# Fitting a nanobody loop to a DUF4325 protein

A proline sits where a short loop gives way to a helix on our target, a DUF4325 domain-containing protein from Cyanophyceae. Its ring offers a nonpolar patch at one end of a site made of a β-strand and neighbouring helices.

Target sequence: MSFLTSLPPTAEDTMAIVVTEVIGHNLCIASEDGEKVCDRITAAFNSGKKVMLSFRDTQEVTSAFLADAIGHLYALFPDEQIEENLTVVDIEPRDAADLKSTIHWVKEYLKDPQRFKSAAQEAFGEDYE

Starting nanobody: EVQLLESGGGEVQPGGSLRLSCAASGFTFSGEDMSWYRQAPGKQREWVSTIDTGGTTYYAESVKGRFTISRDNAKNTLYLQMSSLRAEDTAVYYCATSLEDLDAPIIIPVTYWGQGTLVTVKP

In silico complex, binder last:
């Protein structure tokens, strides 16, 4: 019988990543900073880890940052791998809603990028009555 | 809109008792774990107690045996019965819950907080 010390928790399968620590500040705006976050998540996934991504202490979070940090994962990994292994915590309600929308848009874009390009060409590129 | 509104704070003598309430709305109260936190002046917010959807209760060591968390799902109300109060229990007490949007493709728990109710235990 063990008194014990906890066994290594399932949290050993999980890497905690704090956005402000990855980017060195609290403004989640620049694409380059989004790419740094995406790279850290990618490294964790390639090591067989789950990721808990924390937005604690962030001041500003843009859709562009979210697309580069999290949305871009959908170009790199199967949806199911991302959705089973990524948890986002410490995020404000508005930013959570923006993230949900951003993921939706990215997934639609990736299904048929030419369709989105063709729709833009039809809307702006040719004269219709 | 998620709303949590605490009440029942006040001044009390050491050894005294208070009962805090948290009125909840904007979500299915019976389907969520509910928690109390507190924040003393100049300190970080700390966890006090949680009650899960099945009614199982959990307590921080500093309050175990003195505080009792409970819920009334018919009234959408969370309670904290506080007894044997000490000066170190002086704090603003917050009701909290974490909610997920089940339509979101990834797991995004969002924590919602009430505005807090002040408990002062006089020296």
């Amino acid at each position: 019988m063990s008194f014990l010390t906890s066994l290594p928790p399932t949290a050993e399968d999980t890497m905690a990543i704090v956005v402000t620590e990855v980017i060195g500040h609290n403004l989640c705006i620049a694409s380059e900073d989004g790419e740094k976050v995406c790279d850290r998540i990618t490294a964790a996934f390639n090591s067989g880890k789950k990721v808990m991504l924390s937005f604690r202490d962030t001041q500003e979070v843009t859709s562009a940052f979210l697309a580069d940090a999290i949305g871009h994962l959908y170009a790199l990994f199967p949806d199911e791998q991302i959705e089973e292994n990524l948890t986002v915590v410490d995020i404000e309600p508005r930013d959570a809603a923006d993230l949900k929308s951003t993921i939706h848009w990215v997934k639609e874009y990736l299904k048929d990028p030419q369709r989105f390009k063709s729709a833009a060409q039809e809307a702006f590129g040719e004269d219709y009555e | 809109e998620v709303q949590l509104l605490e009440s029942g704070g006040g001044e009390v003598q050491p050894g005294g008792s208070l009962r805090l309430s948290c009125a909840a709305s904007g979500f299915t109260f019976s389907g969520e774990d509910m928690s109390w936190y507190r924040q003393a002046p100049g300190k970080q917010r700390e966890w006090v107690s949680t009650i899960d959807t099945g009614g199982t209760t959990y307590y921080a060591e500093s309050v175990k045996g003195r505080f009792t968390i409970s819920r009334d799902n018919a009234k959408n109300t969370l309670y904290l019965q506080m007894s044997s109060l000490r000066a170190e229990d002086t704090a603003v007490y917050y009701c909290a819950t974490s909610l997920e949007d089940l339509d979101a493709p990834i797991i995004i728990p969002v924590t919602y907080w009430g505005q807090g109710t002040l408990v002062t235990v006089k020296p």

All structures and binding effects here were computed, not measured.

The starting nanobody gripped the site with its CDR3 loop. Its V110 and Y112 rested on that proline, target P93, while residues 107–109 followed the target's strand and D101 formed a salt bridge with target K100. Each mutant was made from the best nanobody so far, called the parent. Numbering runs sequentially along each chain, not by an antibody scheme.

## G31S and P109I

With G31S and P109I, predicted affinity fell sharply. In the binder, G31 in CDR1 had made no lasting contact, while P109 lay against target T87 and V89. The mutant could not be placed reliably, so its contacts offered no explanation.

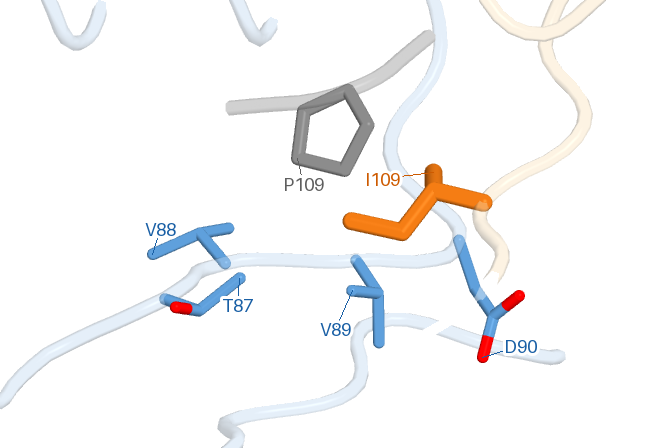
P109I overlaid on the parent's pose near target T87 and V89, with the old side chain gray, the new one orange and target residues blue. These views use one predicted model apiece and draw its polar contacts as dashes; a bond that most other predictions lack is treated as absent in the text.

## D101F, I107L and V110I

Combining D101F, I107L and V110I made the modelled interaction much weaker, with no dependable pose. Phenylalanine could not keep the salt bridge to target K100, and the other mutations reshaped side chains touching target T87 and P93. Any of these could have contributed.

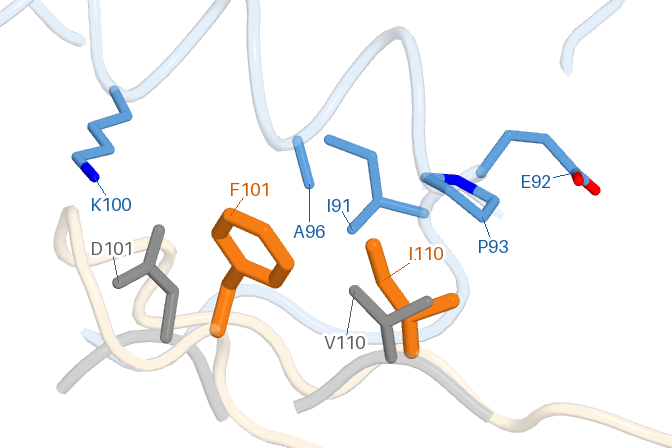
V110I and D101F overlaid on the parent's pose near target P93, A96 and K100.

## I108F, P109N and Y112L

Predicted binding was greatly reduced by I108F, P109N and Y112L. The original side chains had covered target T87–V89, L99 and P93. Changing their size and polarity together may have spoiled that fit, although the new pose was uncertain.

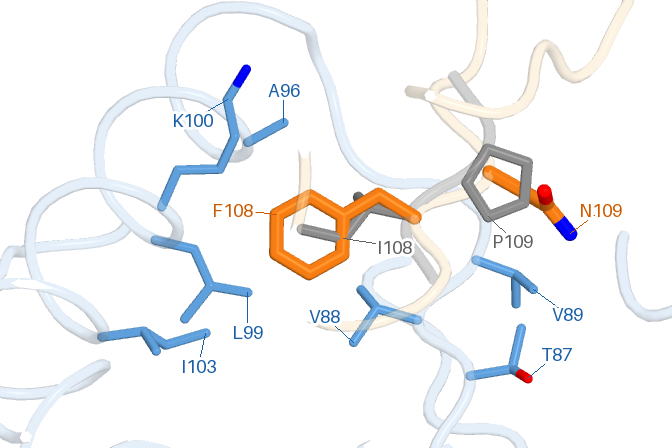
I108F and P109N beside target T87–V89 and L99.

## E32T, P105T and P109I

The mutant carrying E32T, P105T and P109I was predicted to bind far more weakly. Binder E32 had no stable partner, but P105 had touched target E83 and I103, and P109 the strand. No convincing complex emerged to show which mutation mattered.

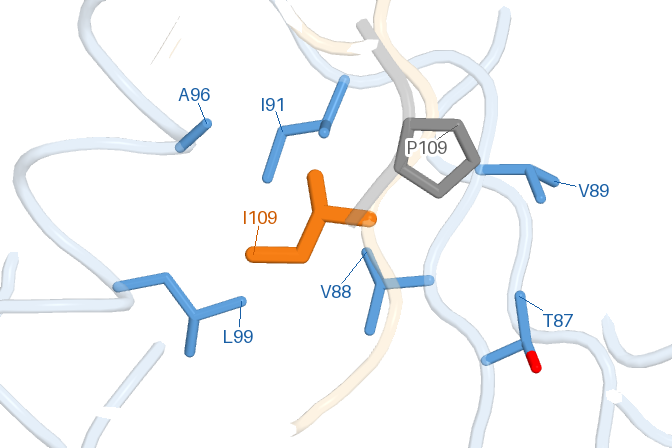
P109I near target T87, V88 and V89.

## I108L and Y112R

Predicted affinity decreased steeply with I108L and Y112R. Binder I108 had nestled against target V88 and L99, and Y112 against target P93. Altered branching, or a charge replacing an aromatic ring, may have fitted poorly, but the pose was unresolved. The starting design remained the parent.

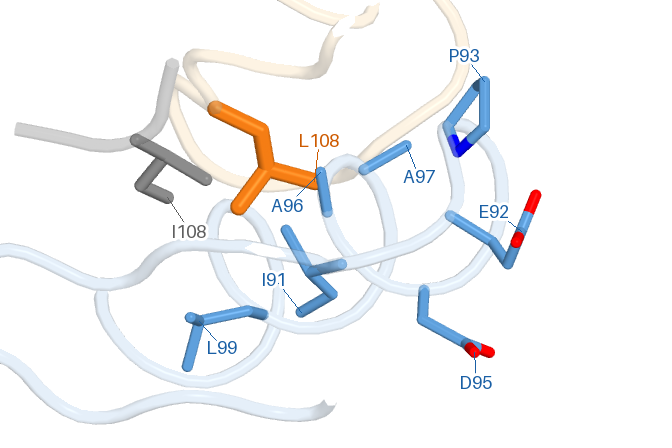
I108L overlaid on the parent's pose near target I91, A96 and L99.

## D101W, P105N and P109L

With D101W, P105N and P109L, predicted affinity rose, and this mutant became the parent. The pose shifted. Binder W101 traded the salt bridge for broad contact with target P93, A96 and A97, a nonpolar surface suited to an indole ring. N105 kept the proline's partners.

Binder L109 touched target P8 and V89 and formed backbone hydrogen bonds with target V88 and D90. Further along, the binder's V110 gained target I91 and E92, and its T111 backbone bonded to that of I91. Proline lacks a backbone NH, so replacing it plausibly extended the strand pairing. That alone could not guarantee a gain, since earlier mutants had also removed P109.

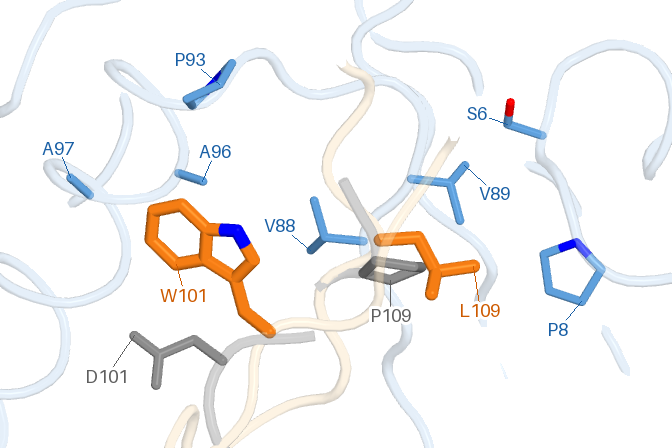
P109L and D101W with target P8, V89, P93, A96 and A97.

## I107K and L109I

Adding I107K and L109I improved predicted binding, and both were carried forward. Binder K107 preserved the contact with target T87 and the backbone bond to V88. I109 kept its backbone bonds and its contact with target V89, while exchanging target P8 for T87.

Isoleucine's β-branched shape favors strands, which may have helped, though neither mutation was tested alone. It had also appeared at 109 in two much poorer mutants, suggesting that context mattered.

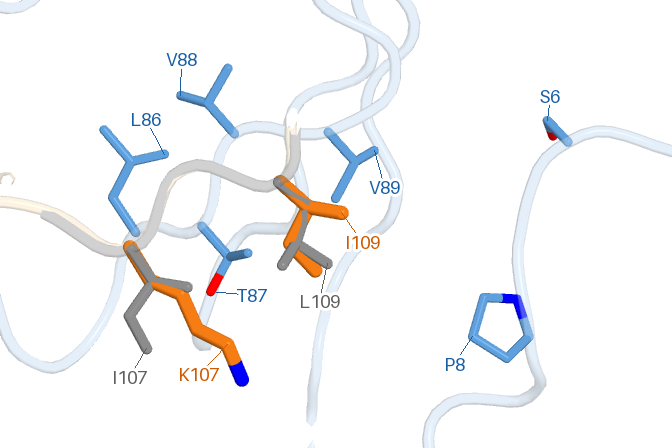
L109I and I107K beside target P8 and L86–V89.

## Y58K, N105K and I106N

The modelled interaction got weaker with Y58K, N105K and I106N. Binder position 58 stayed out of regular contact. K105 lost target I103, while N106 gave up target E83 and I103 for a hydrogen bond to target Y74. Contacts from binder W101 to target P93 and binder I108 to target L99 also vanished. The new bond probably could not repay the lost packing.

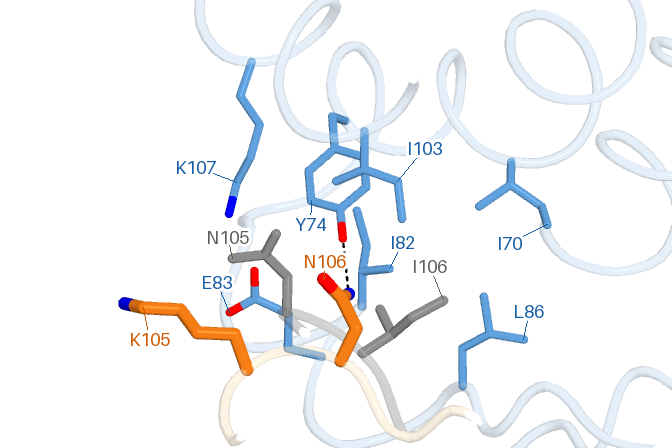
I106N and N105K among target Y74, E83 and I103.

## G31S and N105P

G31S with N105P left predicted binding essentially unchanged, and the parent was kept. Binder S31 found no consistent partner, and P105 met target E83 and I103 just as asparagine had. This suggested that P105N had contributed little to the earlier gain.

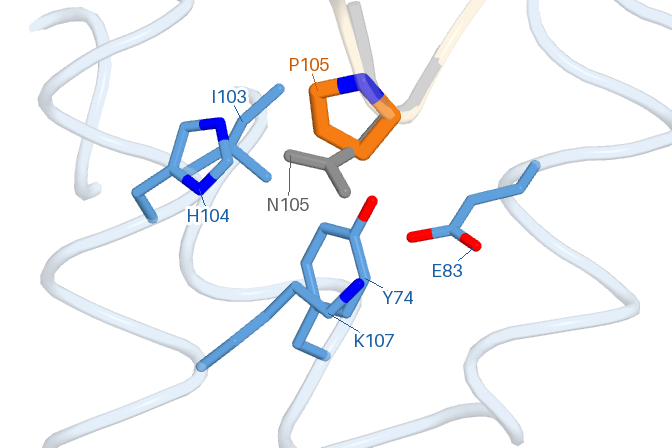
N105P near target E83 and I103.

## Y59F, V110Y and T111I

A large fall in predicted affinity followed Y59F, V110Y and T111I. Binder Y59 had no regular contact, whereas V110 sat against target I91–P93 and T111 paired with the I91 backbone. Tyrosine may have been too bulky at 110, but there was no trustworthy pose to confirm it.

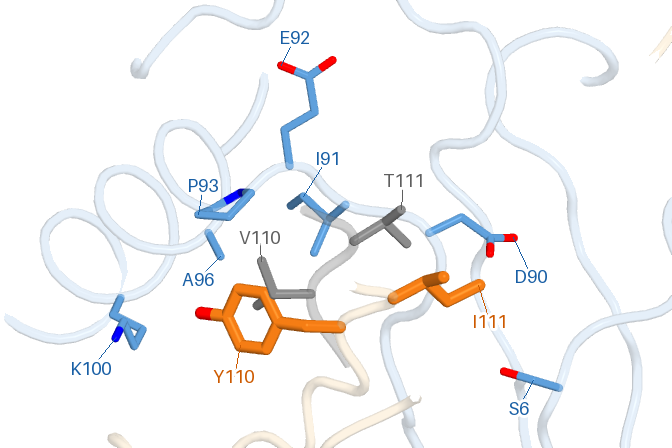
V110Y and T111I beside target D90–P93.

## K107R and V110N

With K107R and V110N, the nanobody was predicted to bind much more weakly. Its R107 retained lysine's contacts. N110, however, replaced valine's packing on target I91–P93 with a contact to D90 and hydrogen bonds to the D90 and I91 backbone. Binder W101, N105 and I109 also lost target A97, I103 and V89, respectively. The polar residue at 110 seemed the likelier cause.

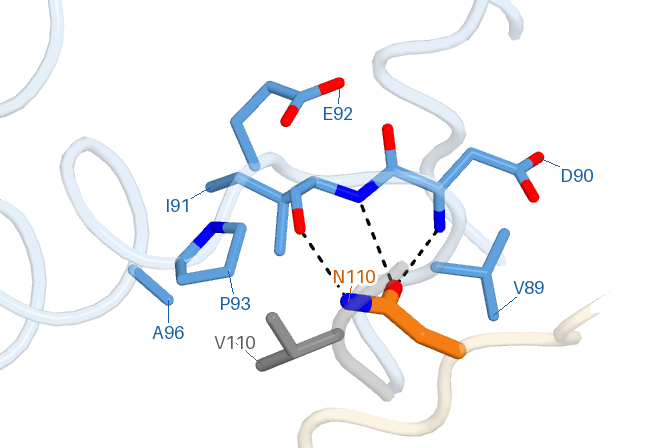
V110N near target D90, I91 and P93.

## Y58R and V110A

Predicted affinity held about steady with Y58R and V110A, so the parent stayed. Binder R58 did not engage the target, and A110 kept target I91 while losing E92 and P93. A smaller nonpolar side chain apparently sufficed.

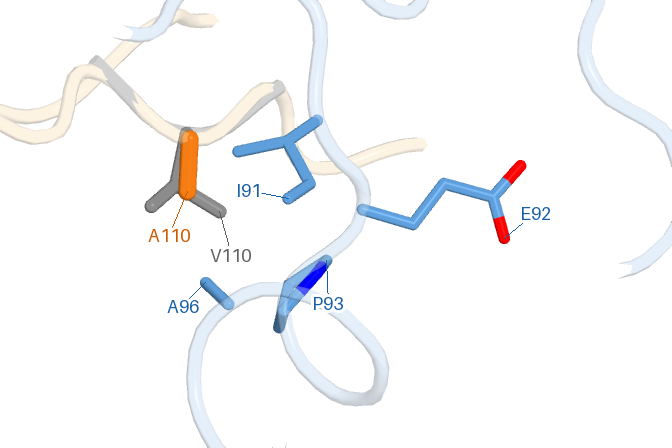
V110A beside target I91, E92 and P93.

## Y59V and I109N

Y59V and I109N reduced predicted binding. Binder position 59 still lacked a steady partner. N109 maintained the backbone bonds and touched target V89, but lost T87. Nearby, binder I106 reached target L86 and binder K107 bonded to the target E84 backbone, while binder 105 and 106 left target E83 and I108 left target L99. Backbone pairing alone seemed insufficient to preserve the fit.

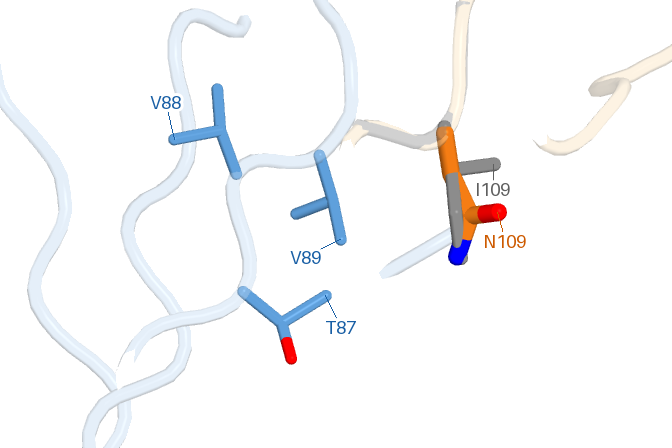
I109N against target T87, V88 and V89.

## A104Y, I109M and Y112P

The modelled interaction became far weaker with A104Y, I109M and Y112P. The replaced residues had touched target K100, the strand and P93, respectively. Extra bulk at 104 or a backbone constraint at 112 might have interfered, but the uncertain pose left the cause open.

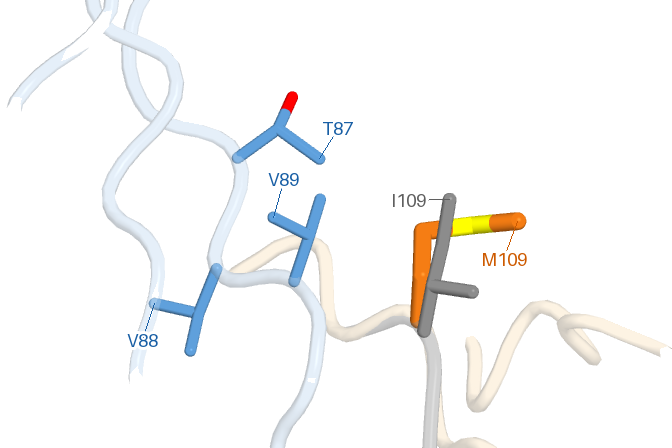
I109M alongside target T87–V89.

## D103K and I109F

Predicted affinity decreased with D103K and I109F. Binder position 103 only grazed target K100 before and after. F109 kept isoleucine's partners, and binder I108 even gained target V88, so the contacts did not explain the decline.

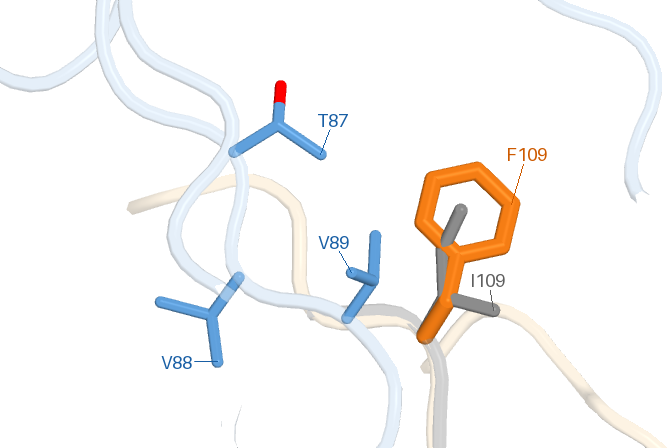
I109F near target T87, V88 and V89.

## N105E, V110W and T111V

Together, N105E, V110W and T111V sharply reduced predicted binding, leaving no reliable pose. Glutamate may have repelled target E83, which asparagine had touched, and tryptophan may have crowded valine's place against target I91–P93.

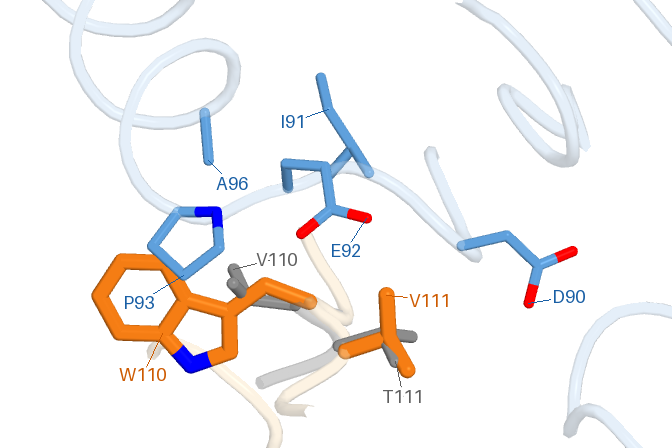
V110W and T111V beside target D90–P93.

## What this target wants from a binder

The best design carried D101W, P105N, I107K and P109I, and was predicted to bind far more tightly than the start, with a confidently modelled interface.

Final sequence: EVQLLESGGGEVQPGGSLRLSCAASGFTFSGEDMSWYRQAPGKQREWVSTIDTGGTTYYAESVKGRFTISRDNAKNTLYLQMSSLRAEDTAVYYCATSLEWLDANIKIIVTYWGQGTLVTVKP

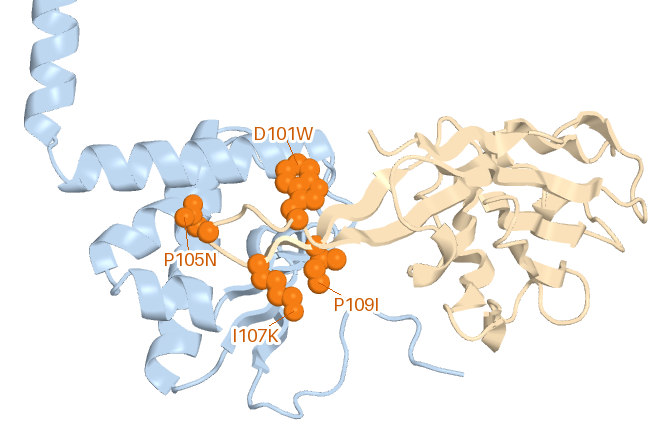
The final complex, with the target pale blue, the binder pale orange and side chains that differ from the start as orange spheres.

The predictions favor a CDR3 whose backbone at 107, 109 and 111 pairs with target V88, D90 and I91. Within that arrangement, isoleucine at binder 109 did best, introduced alongside lysine at 107. Around it, the favored binder has tryptophan at 101 against the target helix from P93 to K100, and hydrophobic side chains at 106 and 108 against target I103 and L99. It keeps a small nonpolar residue, valine or alanine, at 110, and tyrosine at 112 against target P93. Binder position 105 accepts asparagine or proline.

The predictions argue against bulky or polar residues at binder 110, asparagine at 106, and asparagine or phenylalanine at 109. Because mutations came in groups, these individual preferences remain inferences.